# Side-chain recognition between a minibinder and a DUF2218 protein

The target was a DUF2218 domain-containing protein from Actinomycetes.

Target sequence: MTITSTATVATDRAARYGKQLTSHLGRRSVATWDEAGAHGTLDMSEGAATADLRSTATALVITLTTSADSAATYEDVIGRHLVRFGHRDELVVNWTRSDGTPGTTQVYDADQTHE

Starting binder sequence: PSFEEILQIIYDQLKAKLGDSKVVKIFKEAMKKKRTSDSVIYFMVDRFDEMTEKEVNAFIDIFYKNV

The predicted pose of the binder on its target:
């Protein structure tokens, strides 16, 4: 079953983080970033997991579309990278899912490396 | 090209754009210590607060164009 999961990440640097996230994950996926629109996309699994990223003055809004079974995995991929990129800004990523199941949360953990 | 050759290309482009800036000095340290592109990126990210926004944006653009 396909669901959406949305994170609204409070930051005044949303466009910088959106650019950084799409640039980083785009090494192994299909990614776009529109500088003028401060908007981007990710395709992390040949269409099976896609994300829309939109910047506001106060937040980066990320909408993940994937299967219910895969949601936690891709929430974690996106969120772990973002909280690491923005640890100095103390970013927290909380996901809210369209099917009403609890979304995951990512916070920076200096002891858990991404190796 | 080898990983070390790719890092050298990134260094040369950063130095050409930004001179002896903070980002260039910190990237030189990463080149000595890190063996993967992911370890380089996170070494740099941990030190972004020591750099200007211009330096950070230039690093992101140049690094990811070459990796």
């Amino acid at each position: 079953m396909t669901i959406t999961s949305t994170a609204t990440v409070a930051t005044d640097r949303a466009a910088r983080y959106g650019k950084q996230l799409t640039s980083h994950l785009g090494r192994r996926s299909v990614a776009t970033w529109d500088e003028a629109g401060a908007h981007g996309t990710l395709d992390m699994s040949e269409g099976a997991a896609t994300a829309d990223l939109r910047s506001t003055a106060t937040a980066l809004v990320i909408t993940l579309t994937t299967s219910a079974d895969s949601a936690a995995t891709y929430e974690d991929v996106i969120g772990r990278h973002l909280v690491r990129f923005g640890h100095r800004d103390e970013l927290v990523v909380n996901w809210t899912r369209s099917d009403g199941t609890p979304g995951t949360t990512q916070v920076y953990d200096a002891d858990q490396t991404h190796e | 090209p080898s990983f070390e050759e790719i890092l050298q290309i990134i260094y040369d482009q950063l130095k050409a754009k930004l001179g002896d800036s903070k980002v260039v000095k910190i990237f030189k340290e990463a080149m000595k210590k890190k063996r993967t592109s992911d370890s380089v990126i996170y070494f740099m990210v941990d030190r972004f607060d020591e750099m200007t926004e211009k330096e950070v944006n230039a690093f992101i653009d140049i690094f990811y164009k070459n990796v």

All structures and effects on binding described here were computed, and none has been tested by experiment.

## The face of helix 3

The first candidate, I41A in the binder's helix 3, left predicted binding about the same. The isoleucine had only grazed target H24, so little was lost when alanine made no lasting contact. The starting design remained the baseline.

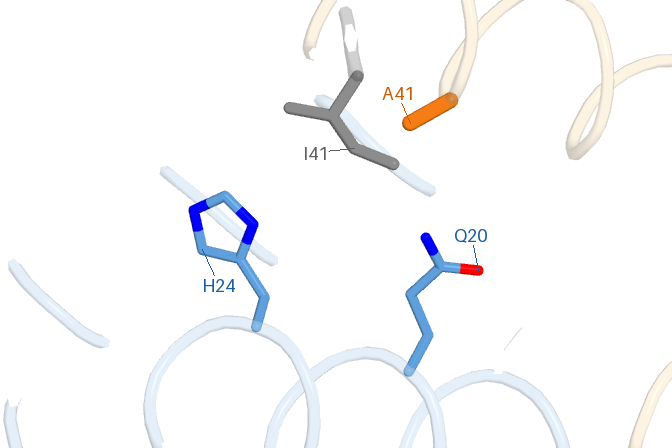
I41A near target Q20 and H24, with the old side chain in gray, the new one in orange and target residues in blue. Here and below, any dashes link polar atoms that lie close in one sampled model; the discussion ignores those that don't recur across predictions.

D49N, farther along the helix, was predicted to strengthen binding greatly and became the baseline. The aspartate had rested against target R88 in a salt bridge, whereas asparagine only brushed that arginine. Binder S37 also lost its hydrogen bond to target R27. These losses did not explain the gain.

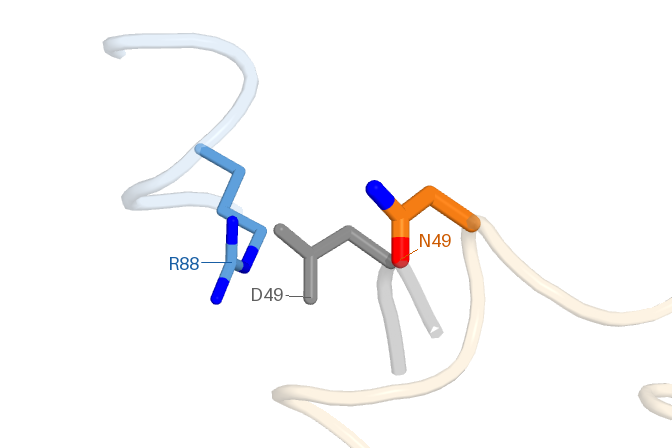
D49N beside target R88.

With V45S, the modelled interaction got stronger, and the swap was kept. Valine had leaned on target F85. Serine instead hydrogen-bonded to the F85 backbone and to target Q20, while binder F48 settled against Q20. A small hydroxyl-bearing side chain probably suited this spot because it could engage polar groups that valine could not.

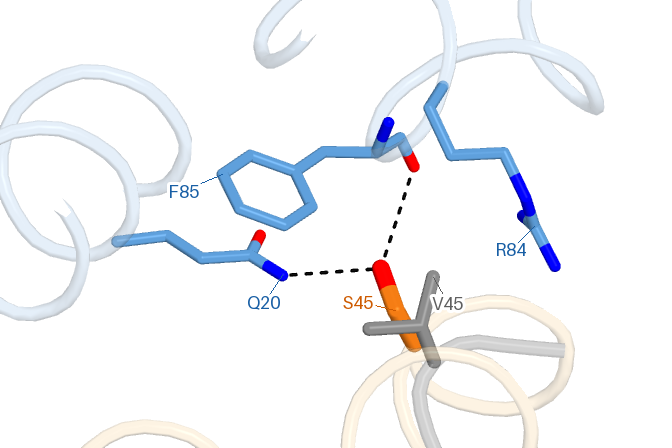
V45S among target Q20, R84 and F85.

## Aspartates facing basic side chains

D61S, in helix 4, was expected to hurt binding badly. A salt bridge to target K19 became a hydrogen bond, and binder N57 added a backbone hydrogen bond with the same lysine. The aspartate had also been close to the like-charged target E35, but pairing with K19 apparently outweighed that repulsion.

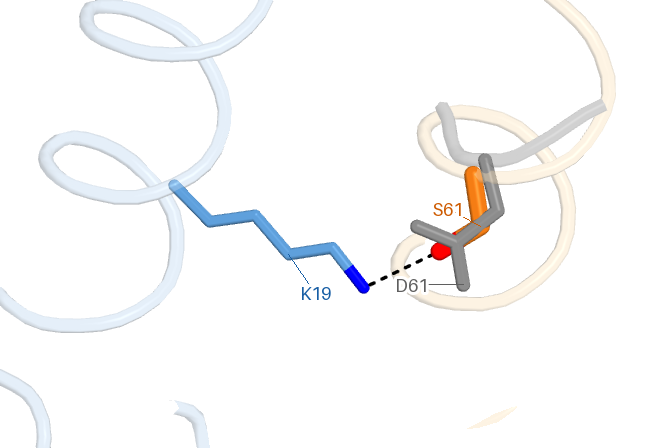
D61S beside target K19.

Back in helix 3, D46F made the modelled interaction much weaker. Phenylalanine preserved the packing against target H87 and R88 and the backbone hydrogen bond with R88, but gave up the salt bridge to target R84 and the hydrogen bond to H87. Although binder S45 gained packing against target F85, binder F48 left target Q20, and binder N49 lost the hydrogen bonds it made in the baseline to target R13 and R16. Nonpolar bulk seemed a poor substitute for a carboxylate in this basic patch.

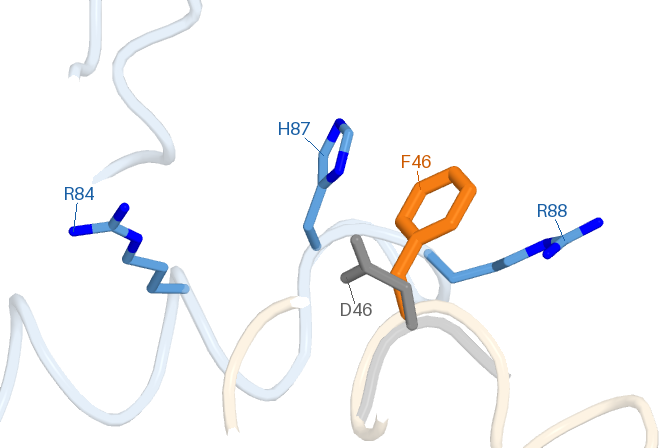
D46F facing target R84, H87 and R88.

The pair D46L+F48N was predicted to weaken binding sharply. The binder shifted, and L46 exchanged the aspartate's contacts for a backbone hydrogen bond with target R13. F48 had lain against target R16 and Q20, but N48 merely skimmed R16. Binder Y42 also came away from target F85, and binder N49 lost its bonds to target R16 and D89. The cost could not be divided between the swaps.

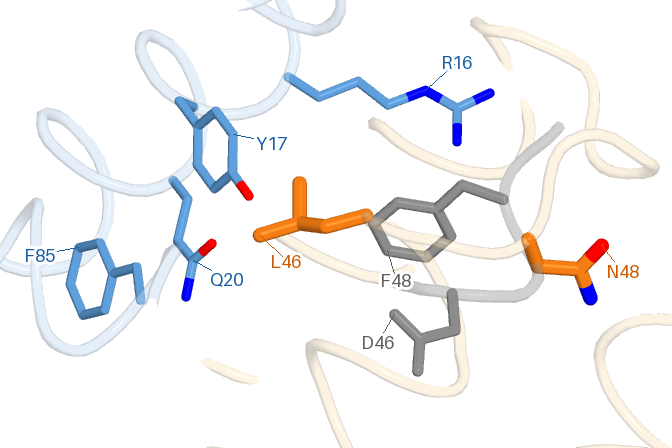
D46L+F48N near target R16, Y17, Q20 and F85, with the old binder superimposed on the new pose.

## Packing around target H24 and F85

On the baseline carrying N49 and S45, I41A made no appreciable difference to predicted binding. Glancing contacts with target Q20 and H24 shrank to a light touch on H24. Binder S37 regained its hydrogen bond to target R27, while binder N49 lost its bond to target D89. The isoleucine appeared dispensable, but stayed in the baseline.

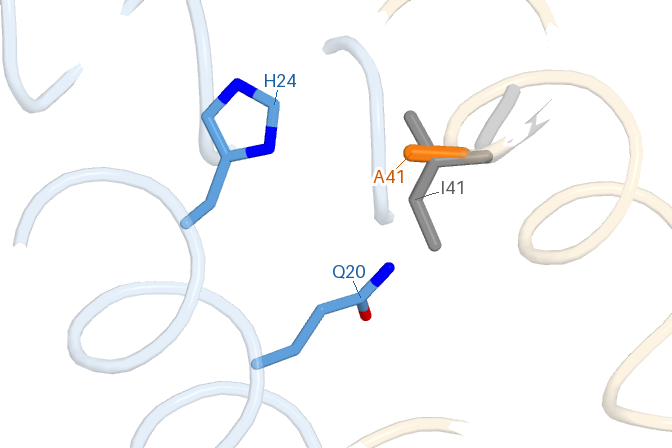
I41A beside target Q20 and H24.

Y42A was expected to hurt binding. The tyrosine had rested against target R84 and F85, whereas alanine found no stable partner. The salt bridge between binder D46 and R84 disappeared too, suggesting that the ring both covered target surface and helped position the arginine.

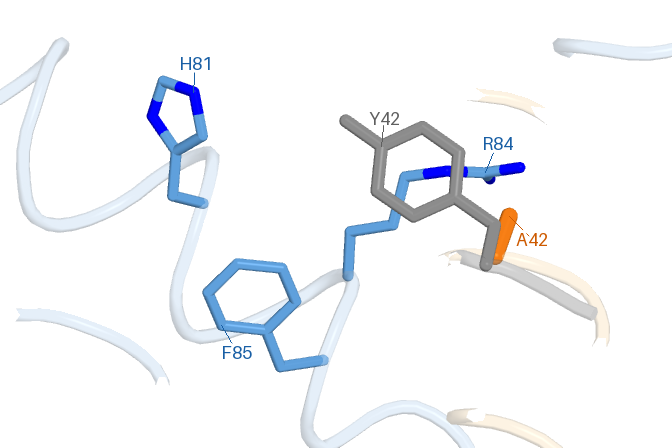
Y42A near target H81, R84 and F85.

With Y64E in helix 4, the modelled interaction got far weaker. Tyrosine had packed against target S23, H24 and R27 and hydrogen-bonded to H24. Glutamate kept the S23 and H24 contacts and replaced the R27 packing with a salt bridge. The broad aromatic surface was probably worth more than a charge pair, which carries the cost of shedding water.

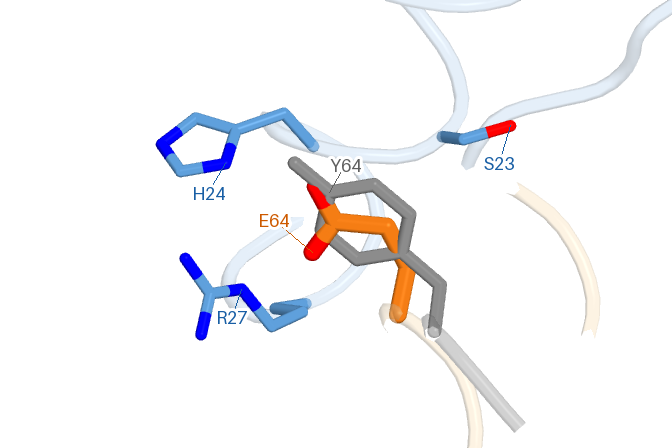
Y64E against target S23, H24 and R27.

## The interface core and its margin

N49G+N57L was predicted to weaken binding severely. In the baseline, binder N49 hydrogen-bonded to target R13, R16 and D89, and binder N57 lay against target K19. The candidate could not be placed reliably on the target, so its contacts were unknown and neither swap could be singled out.

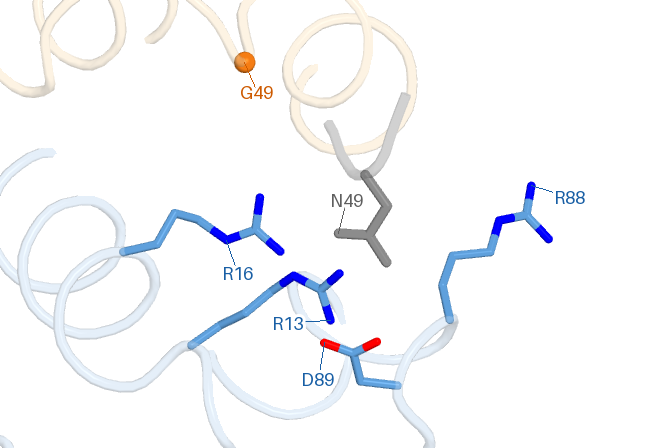
N49G near target R13, R16, R88 and D89, with the variant overlaid on the earlier design's pose.

Y42R+S45D was expected to hurt greatly. It removed the ring that met target R84 and F85, along with the hydroxyl that bonded to target Q20 and the F85 backbone. No dependable bound arrangement emerged. New charges may have been hard to accommodate here, but there were no contacts to confirm this.

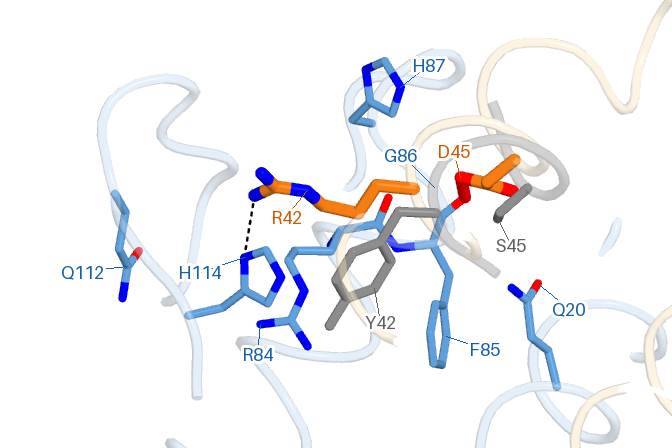
Y42R+S45D with nearby target residues, including Q20, R84, F85 and H87.

N49F+I60P left the modelled interaction much weaker. The binder moved, and F49 leaned on target R88 in place of the asparagine's hydrogen-bond network. P60 lost the isoleucine's packing against target K19 and Q20, and binder F48 parted from target R16. Proline, which lacks a backbone amide hydrogen, may also have disturbed helix 4, though its effect was not isolated.

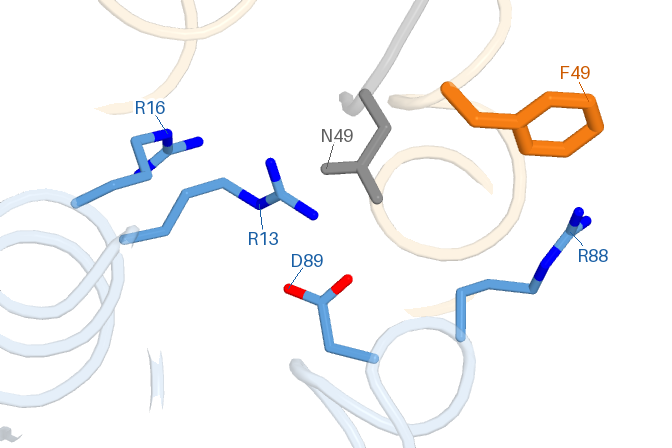
N49F among target R13, R16, R88 and D89.

S39G+R47Y, both in helix 3, was predicted to strengthen binding, and the pair joined the baseline. Neither old residue had a persistent target contact. G39 just reached target E115, and Y47 remained unengaged, while binder Y42 gained a backbone hydrogen bond with target R84. A small adjustment of the helix was a possible cause, but the contacts did not reveal which swap mattered.

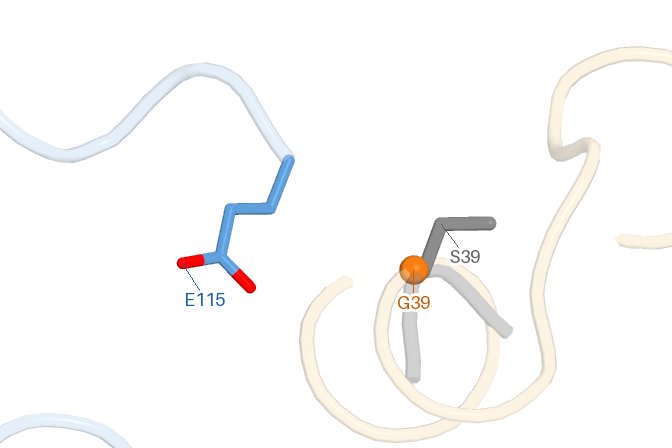
S39G beside target E115.

## Charges around target R13 and K19

With N49D+N57D, the modelled interaction became far weaker. Binder N49 had hydrogen-bonded to target R13 and D89 and packed against R13, whereas D49 only grazed target R13 and R16. At position 57, packing against target K19 became a salt bridge, with the like-charged target E35 nearby. Binder D46 gained packing against target H87.

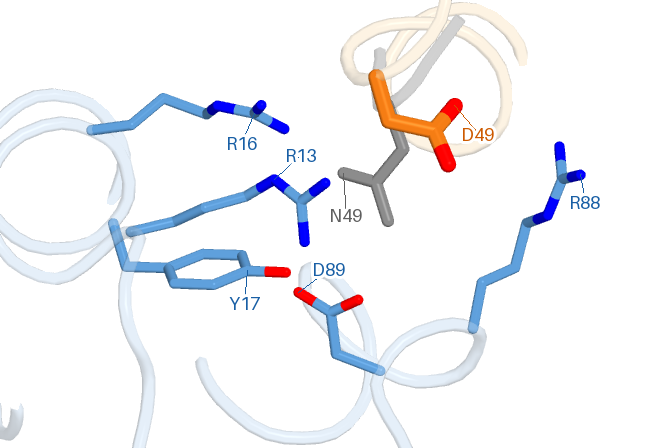
N49D among target R13, R16, Y17, R88 and D89.

N57D alone left predicted binding essentially unchanged and was not kept. The aspartate again paired with target K19 close to target E35, and binder D46 gained a salt bridge to target R88. Attraction and repulsion may have roughly cancelled. This pointed to N49D as the main liability in the preceding pair.

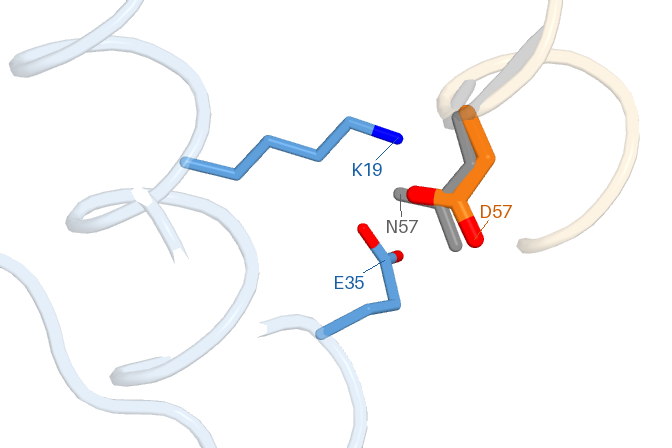
N57D near target K19 and E35.

K34G+N49D was expected to hurt binding substantially. The loop swap K34G removed only a faint contact with target E115, and binder D46 again gained packing against target H87. D49 replaced the asparagine's hydrogen bonds with salt bridges to target R13 and R16, but sat close to the acidic target D89. Taken with the other aspartate comparisons at 49, this suggested that a neutral amide, able to both donate and accept hydrogen bonds, better suited this patch of mixed charge.

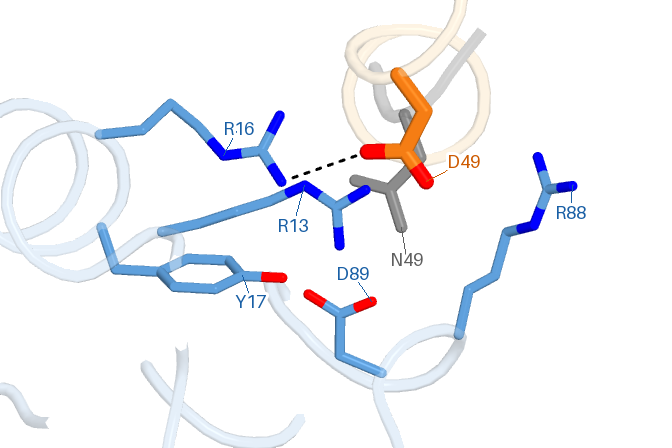
N49D with target R13, R16, Y17, R88 and D89.

## The rim at target R27

S37V+I41A was predicted to strengthen binding and became the baseline. V37 packed against target R27, which serine had scarcely reached. A41 lightly touched target H24 and F85, much as isoleucine had touched target Q20 and H24. Hydrogen bonds appeared from binder D38 to H24, binder S45 to the F85 backbone, and binder N57 to target K19, while binder Y42 lost its backbone bond with target R84. Because I41A had been neutral on earlier baselines, valine's nonpolar contact was the likelier contributor, although S37V was never tried alone.

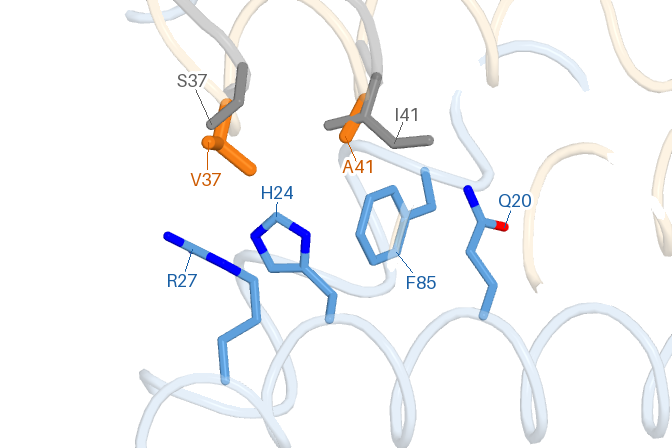
S37V+I41A near target Q20, H24, R27 and F85.

## The assembled interface

The best design overall carried S37V+S39G+I41A+V45S+R47Y+D49N. Its interface was modelled with confidence, and its predicted binding was far stronger than that of the starting design.

Final binder sequence: PSFEEILQIIYDQLKAKLGDSKVVKIFKEAMKKKRTVDGVAYFMSDYFNEMTEKEVNAFIDIFYKNV

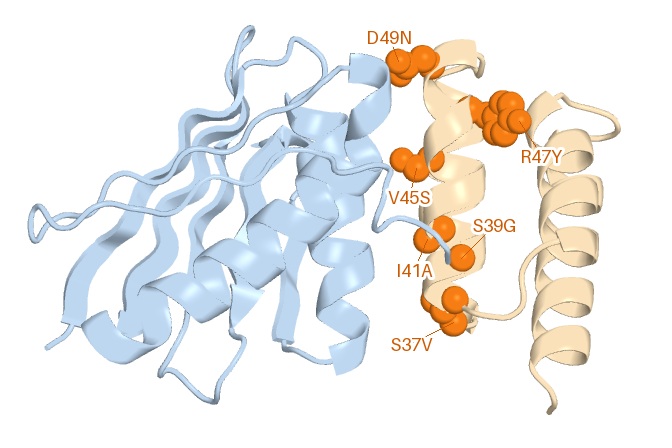
The whole final complex, with the target in pale blue, the binder in pale orange and side chains that differ from the start as orange spheres.

The predictions favored closely matched polar groups on the binder: a small hydroxyl at 45 for target Q20 and the F85 backbone, and a neutral amide at 49 for target R13, R16 and D89. Aspartate was preferred at 46, facing target R84 and H87, and at 61, facing target K19.

They also favored aromatic rings at binder position 42, against target R84 and F85, and at 64, against target S23, H24 and R27. Binder F48, V56 and I60 supplied nonpolar packing along target R16, K19 and Q20, as binder V37 did at R27, though none was varied alone. Position 41 accepted either isoleucine or alanine.

The predictions argued against removing the aspartates at 46 and 61, giving up either interface tyrosine, or placing an acid at 49, and less certainly against proline at 60. Although this target surface was rich in arginine, a new salt bridge was no guarantee of stronger modelled binding.